# Side-chain replacements in an antibody Fv against a HicB family protein

Target, a HicB family protein from Cyanophyceae (possibly a single domain): MKLSIELDTEEDGRFIAAVPEIPGVLVYGFTQQEAIAKAQALALRVLAEQVEHGEATQQLLTLFRLPPELATESIASTST

Starting antibody Fv: VH: QVQLQQSGAELVKPGASVKLSCKASGYTFTDYYMNWVRQRPEQGLEWIGWIRTDNGNTQYNEKFKGKATLTTDTSSSTAYMQLSRLTSEDSAVYFCARGKIKRPFDYWGQGTLVTVSA VL: DIVMTQSPATLSVTPGDRVSLSCRASQSINYFLHWYQQKSHESPRLLIKYATTLISGIPSRFSGSGSGSDFTLSINSVEPEDVGVYYCQNSFSTVATFGAGTKLELK

Co-folded model of the target and the binder:
């Protein structure tokens, strides 16, 4: 799973960082590194919420290996 | 000065295809996506899709998959939209608009009128 | 897909009126809501980005408010040149959607 950072600047000199692949992830920072870190953190929080609500993509879920005893059952995408 | 110049009006028969163009100037073409928007007579705006001008990747509104095909030519800073198998329902004004994911469409072309008539 | 619902469909006003145009999203889109003005025979023009940020060069009589799923475009003293159709547009994901528009016309 690869996520991208897009950078830009506002007219007032603030930095914008966005993660295009994740809905709702566009943030401002006073420095480039602040904006990047905020965007990364927000993206991870959005992904965590998706997992908790059974809305995660298969690509996200396969970051984890399930115990062998679950490999033969219908796999729930989250344990909510 | 950012400018999006669209190709001229098209009069076509049902079943034909048409290729519309949108030439960009006044900015670095590959820094932005190009969006396409349909507006049928006396109707609202419908987003058709976008194309990343730096790599050619696209996203379409499901309604327009199979109808619209987006391409670019970076050497001429031009975006294209091909509309296929035209019907009278495709008669509309088609706009190009500059943007990025999560960002508004800040500059628009003047629109291209497509008229499909038997 | 996120549905954007605008109301009213048509708003008839007198110059000097204070007016409000409503836009509602079918789910929370935080602040990823933009407003456009389209005058007769023209391309749409961006007025407000991210719900509340007025675009440079747009008159200060325009303002935006709201967040989440409920948004308002306000004009505090309508002028005759404000006649046209106003569209809201979400940019929350990789897919954009527009509302059906509110037509602002003079009485």
């Amino acid at each position: 799973m690869k996520l991208s950072i897009e950078l830009d600047t506002e007219e007032d000199g603030r930095f914008i960082a966005a993660v295009p692949e994740i809905p709702g992830v566009l943030v401002y920072g006073f420095t480039q590194q602040e904006a990047i870190a905020k965007a990364q953190a927000l993206a991870l929080r959005v992904l965590a919420e998706q997992v908790e609500h059974g809305e995660a993509t298969q690509q996200l879920l396969t970051l984890f290996r399930l115990p062998p005893e679950l490999a033969t059952e219908s796999i729930a995408s989250t344990s909510t | 000065q950012v400018q999006l110049q669209q190709s001229g009006a098209e009069l076509v028969k049902p079943g034909a295809s048409v290729k519309l163009s949108c030439k960009a100037s006044g900015y670095t073409f590959t820094d932005y996506y190009m969006n396409w928007v349909r507006q049928r007579p006396e109707q609202g705006l419908e987003w058709i899709g976008w194309i990343r001008t730096d790599n050619g990747n696209t996203q379409y509104n499901e309604k327009f998959k199979g109808k619209a095909t987006l391409t670019t030519d970076t050497s001429s800073s031009t975006a294209y939209m091909q509309l296929s198998r035209l019907t009278s329902e495709d008669s509309a004004v088609y706009f190009c608009a500059r943007g990025k994911i999560k960002r508004p469409f800040d500059y628009w072309g003047q629109g291209t009128l497509v008229t499909v008539s038997a | 897909d996120i549905v954007m619902t605008q109301s009213p469909a048509t708003l008839s006003v007198t110059p000097g009126d204070r007016v409000s145009l409503s836009c509602r999203a079918s789910q929370s889109i935080n602040y990823f809501l933009h407003w456009y003005q389209q005058k007769s025979h023209e391309s749409p023009r961006l007025l407000i980005k991210y719900a509340t940020t007025l675009i440079s060069g747009i008159p200060s009589r325009f303002s935006g408010s709201g967040s989440g799923s409920d948004f308002t475009l306000s004009i505090n003293s309508v002028e005759p040149e404000d006649v046209g159709v106003y569209y809201c547009q979400n940019s929350f994901s990789t897919v954009a959607t527009f509302g059906a528009g509110t037509k602002l016309e003079l009485k």

The site on the target comprises strand residues E6, L7, D8, E10, I16, A18, V19, V25, L26 and Y28, together with the loop from P20 to G24. Numbering runs sequentially along each chain and follows no antibody scheme. All structures are predicted, and each effect comes from comparing computed interfaces, not from measurement. Each design is built on and compared with the best so far, called the working design.

## CDR-H3 and the light-chain loops

Predicted binding deteriorates after heavy-chain K100→R and R103→N. Both lie in CDR-H3, and together they remove one positive charge. Neither the starting Fv nor this design can be placed reliably on the target, so contacts cannot explain the decline.

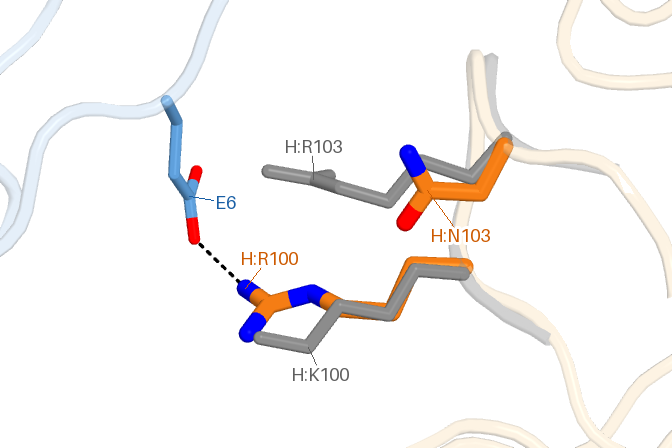
Heavy-chain K100→R and R103→N near target E6, with the old binder laid onto the new pose, old side chains in gray, new ones in orange and target residues in blue. Throughout, dashed lines are the polar contacts of just the one model drawn; some don't hold up in repeat predictions, and the text doesn't count them.

The design with light-chain Y50→S and F92→Y is predicted to be a compromised binder. It removes an aromatic ring from CDR-L2 and adds a hydroxyl to CDR-L3. Its placement is uncertain, and the two effects cannot be separated.

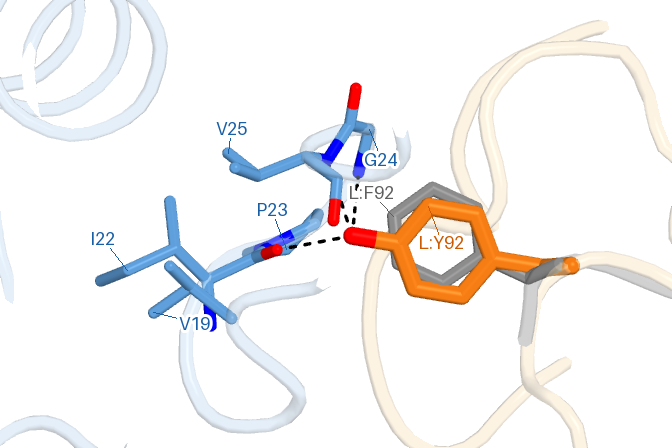
Light-chain F92→Y near target V19 and I22 to V25, with the old binder laid onto the new pose.

Between the working design and one with heavy-chain K100→R and light-chain F92→Y, the better predicted binder is the working design. Both replacements are conservative, keeping a positive charge and an aromatic ring respectively, and no dependable contacts account for the difference.

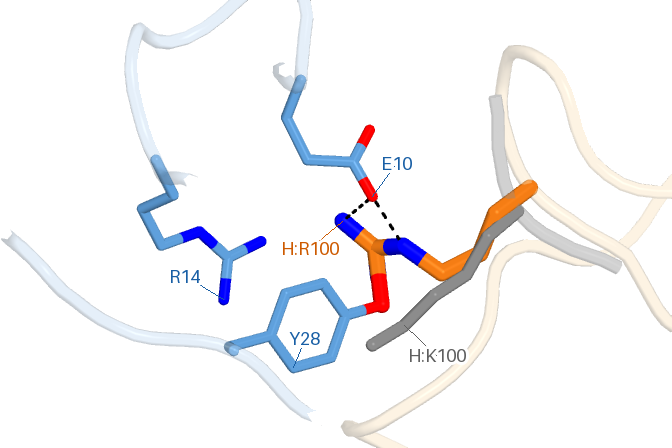
Heavy-chain K100→R near target E10, R14 and Y28, with the old binder superposed on the new pose.

When heavy-chain R103→Q is modeled alone, the complex is destabilized. Glutamine stays polar but gives up the charge, which might matter against an acidic site, although the pose is too uncertain to tell.

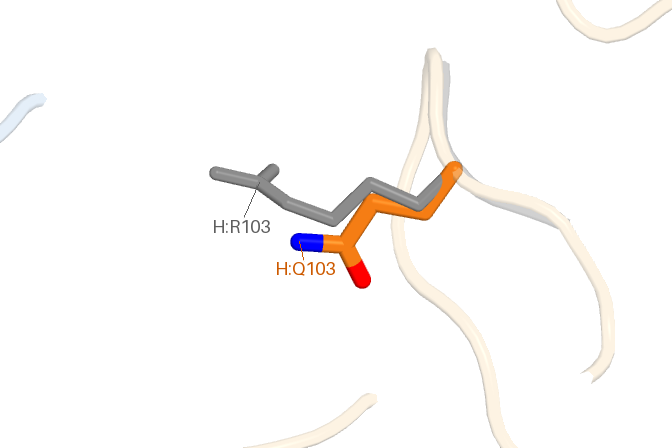
Heavy-chain R103→Q, with the old binder laid onto the new pose and no target residue near enough to draw.

Modeled binding weakens after light-chain F92→W and S93→V. These make CDR-L3 bulkier and more hydrophobic without settling the Fv on the target, and the cause remains unresolved.

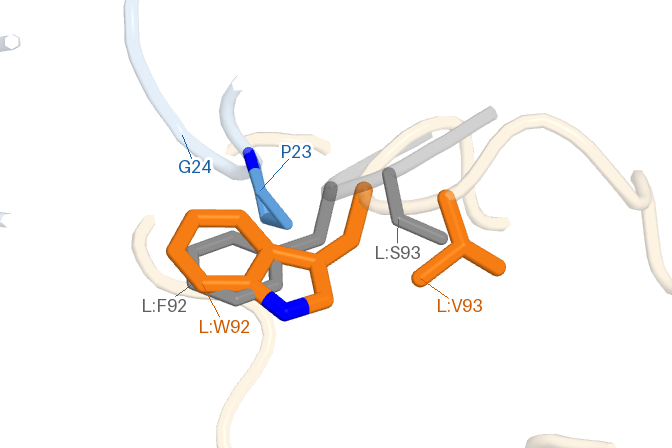
Light-chain F92→W and S93→V beside target P23 and G24.

The heavy-chain R103→P design behaves as a poorer binder in the prediction. Proline removes the charge and restricts the CDR-H3 backbone, but no trustworthy pose shows whether either matters. The starting Fv remains the working design.

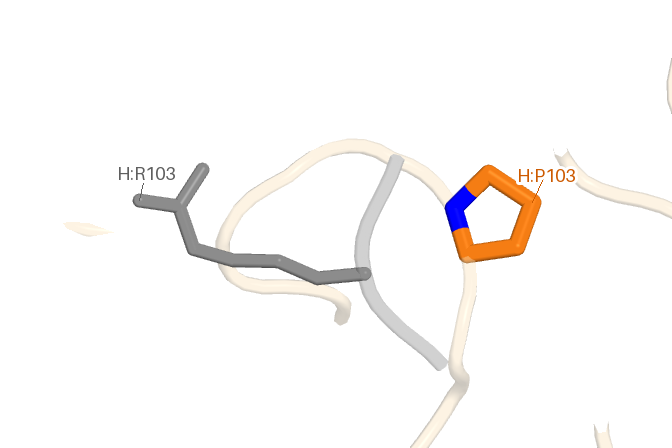
Heavy-chain R103→P, with the old binder superposed on the new pose and no target residue within drawing range.

## CDR-H3 and CDR-L3 at the target loop

Of the working design and one with heavy-chain K102→F and light-chain T94→Q, the better predicted binder is the new design. A credible pose now emerges: heavy-chain F102 rests against target V19, P20, P23, V25 and L26, while light-chain Q94 hydrogen-bonds to the backbone of target P20. An aromatic ring plausibly suits this nonpolar patch better than a charged lysine, and glutamine reaches farther than threonine. Neither can take sole credit, and both are carried forward.

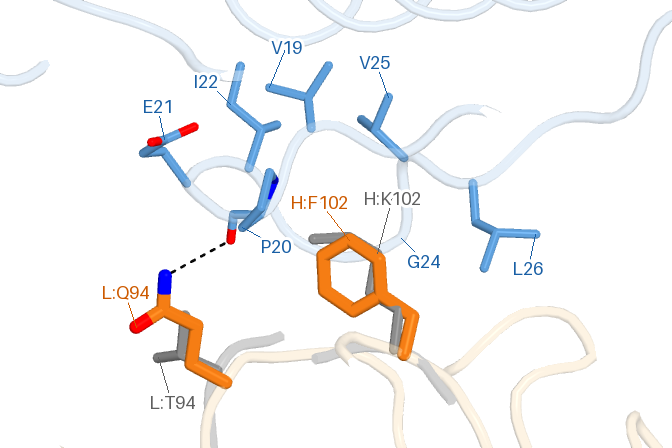
Heavy-chain K102→F and light-chain T94→Q with target residues including V19, P20, V25 and L26.

When light-chain S93→T and Q94→N are modeled, the complex is essentially unaffected. Threonine lies against target P23 as serine does, while the shorter asparagine loses the hydrogen bond to target P20. That bond therefore seems dispensable, at least in this pairing. Neither replacement is kept.

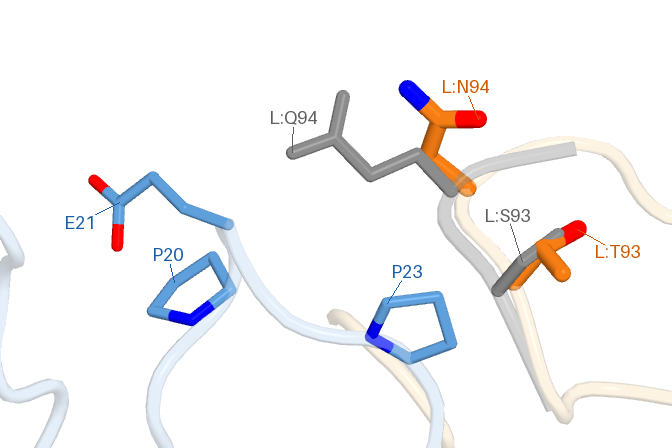
Light-chain S93→T and Q94→N beside target P20, E21 and P23.

## CDR-H3 and CDR-L1 at the target strands

Predicted binding deteriorates sharply after heavy-chain R103→Y and light-chain F32→N. In the working design, the arginine forms a salt bridge with target D8 and also lies against I16 and L26, while the phenylalanine covers target G24 and L26. With both replaced, the Fv has no dependable placement, and this design alone cannot say which change is responsible.

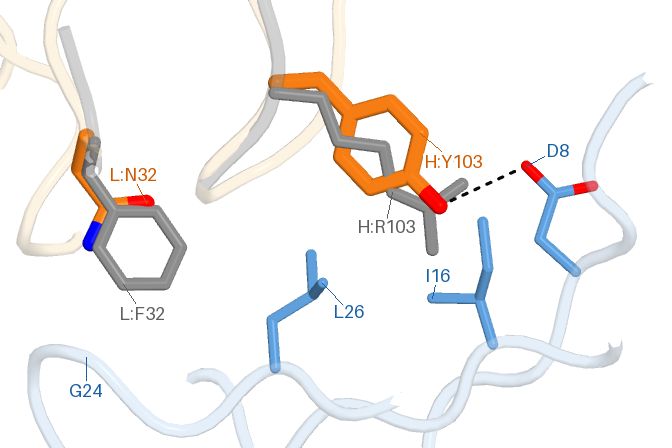
Heavy-chain R103→Y and light-chain F32→N with target D8, I16, G24 and L26.

The design with only heavy-chain R103→Y is predicted to be an improved binder and becomes the working design. Tyrosine trades the salt bridge for a hydrogen bond to target D8 and still contacts D8 and L26, though no longer I16. A ring with a polar tip appears to suit this junction of acidic and nonpolar surface. The result also implicates light-chain F32→N in the preceding decline, probably through lost aromatic packing.

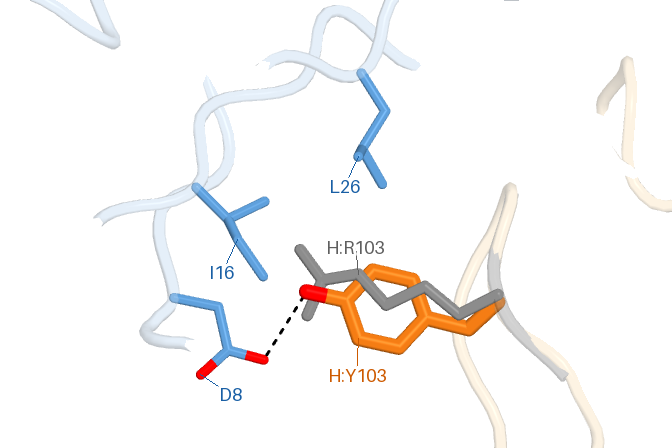
Heavy-chain R103→Y beside target D8, I16 and L26.

## Contacts along target P20 to L26

Between the working design and one with heavy-chain I101→T and F102→L, the working design is by far the better predicted binder. Beforehand, the isoleucine touches target P20, and the phenylalanine spans target A18 to P20 and P23 to L26. Afterward the pose is unreliable. The smaller side chains may cover this patch too sparsely, although their separate effects are unknown.

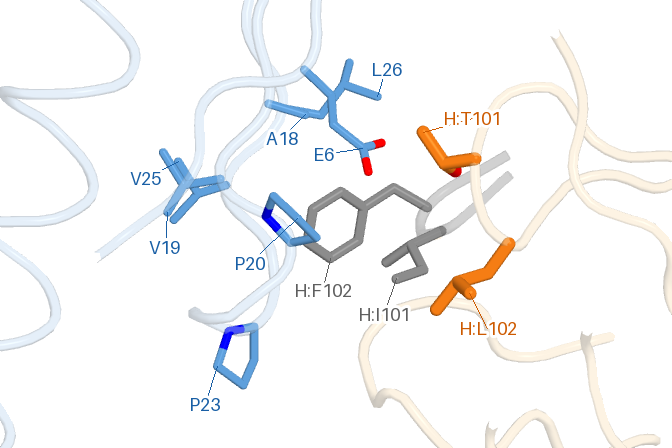
Heavy-chain I101→T and F102→L laid onto the earlier pose, near target residues including A18, P20, P23 and L26.

When heavy-chain I101→Q and light-chain S93→M are modeled, the complex is strongly destabilized. The original residues meet target P20 and P23 respectively, and the new design has no well-defined placement. Both designs that make heavy-chain position 101 polar fare badly, which suggests a preference for a hydrophobic side chain, but each carries a second replacement. Here methionine might also crowd the target loop.

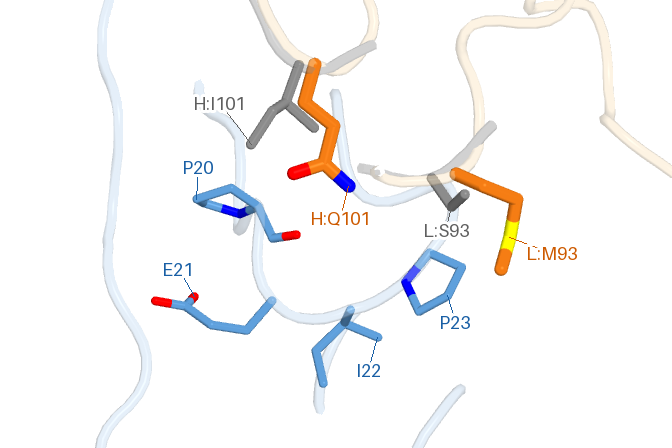
Heavy-chain I101→Q and light-chain S93→M laid onto the earlier pose, near target P20 to P23.

Computed binding deteriorates after light-chain F32→K. The ring that covers target G24 and L26 gives way to a lysine that forms salt bridges with target D8 and E10, with the Fv in a different pose. The new charge pairs apparently do not make up for the original packing, and the phenylalanine stays.

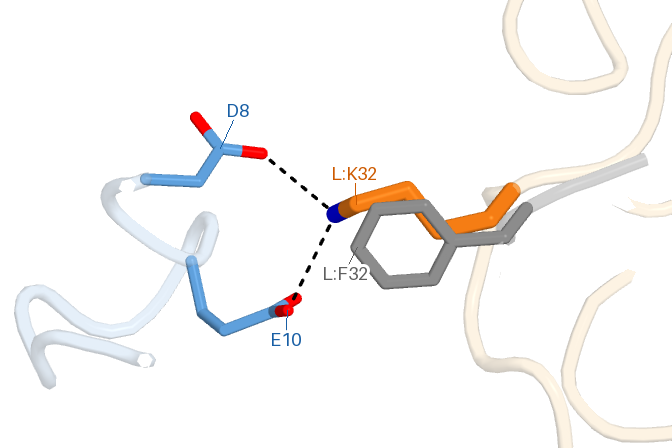
Light-chain F32→K near target D8 and E10, with the old binder laid onto the new pose.

## CDR-H2 and the light-chain rim

The design with heavy-chain D54→S and light-chain Y31→K is predicted to be an improved binder, and both replacements are kept. Heavy-chain position 54 makes no persistent target contact before or after. The light-chain tyrosine's hydrogen bond to the backbone of target L26 is lost, the lysine only grazes target Y28, and light-chain Q94 gains packing against target P20. These contacts explain little, but the more positive net charge may complement the acidic site.

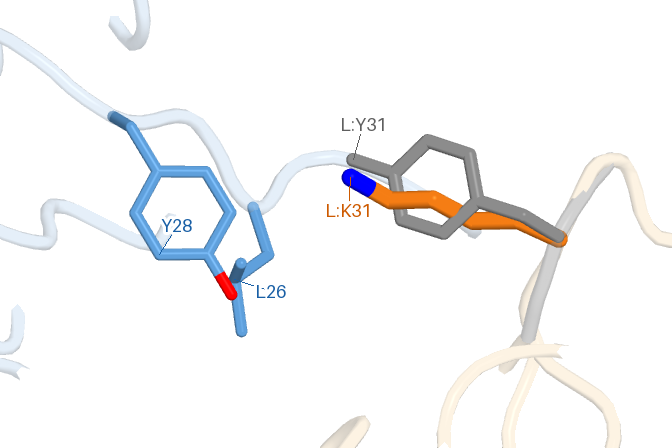
Light-chain Y31→K beside target L26 and Y28.

Of the working design and one with heavy-chain R52→K and light-chain A96→S, the better predicted binder is the new design, so both replacements are retained. Lysine preserves arginine's salt bridge with target E6, and light-chain position 96 has no lasting target contact in either form. The contacts leave the gain unexplained.

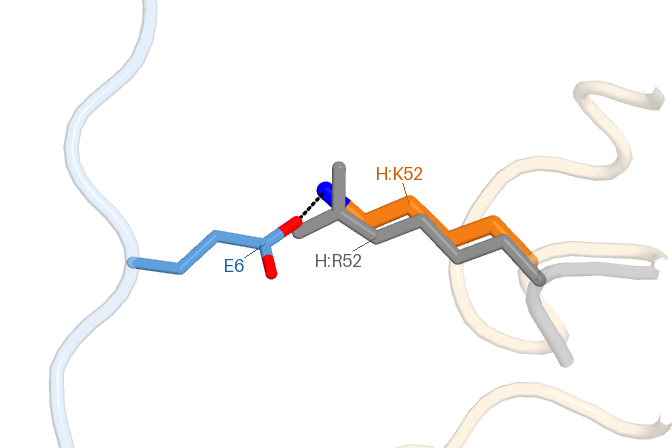
Heavy-chain R52→K beside target E6.

## The whole interface

The best design overall: VH: QVQLQQSGAELVKPGASVKLSCKASGYTFTDYYMNWVRQRPEQGLEWIGWIKTSNGNTQYNEKFKGKATLTTDTSSSTAYMQLSRLTSEDSAVYFCARGKIFYPFDYWGQGTLVTVSA VL: DIVMTQSPATLSVTPGDRVSLSCRASQSINKFLHWYQQKSHESPRLLIKYATTLISGIPSRFSGSGSGSDFTLSINSVEPEDVGVYYCQNSFSQVSTFGAGTKLELK

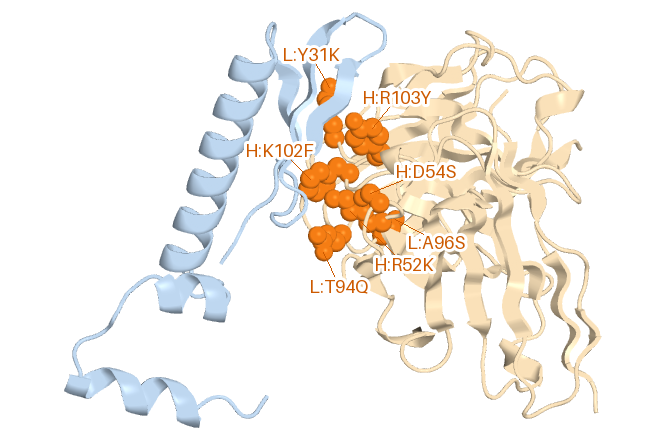
The whole final complex, with the target in pale blue, the binder in pale orange and side chains that differ from the start as orange spheres.

This design carries heavy-chain R52→K, D54→S, K102→F and R103→Y, with light-chain Y31→K, T94→Q and A96→S. Its predicted binding is far better than that of the starting Fv, although confidence in the interface is only moderate.

The predictions favor a nonpolar, largely aromatic center over target A18 to L26. Heavy-chain F102 covers most of this stretch, with hydrophobic heavy-chain I101 at target P20 and light-chain F32 at target G24 and L26. Light-chain F92 lies against target P23 and G24 and shares a backbone hydrogen bond with G24. Nearby, light-chain S93 and Q94 tolerate a joint change to similar polar residues.

Around this center, the predictions favor partners for the target's acidic side chains: heavy-chain Y33 and K52 for E6, heavy-chain K100 and Y103 for D8, and light-chain framework K49 for E10. A partner need not be charged, since tyrosine outperforms arginine at heavy-chain position 103.

The predictions disfavor exchanging the ring of light-chain F32 for a polar or charged group, even one that gains salt bridges. On the weaker evidence of paired replacements, they also argue against a polar heavy-chain residue 101, a smaller heavy-chain residue 102, and much added bulk at light-chain positions 92 and 93.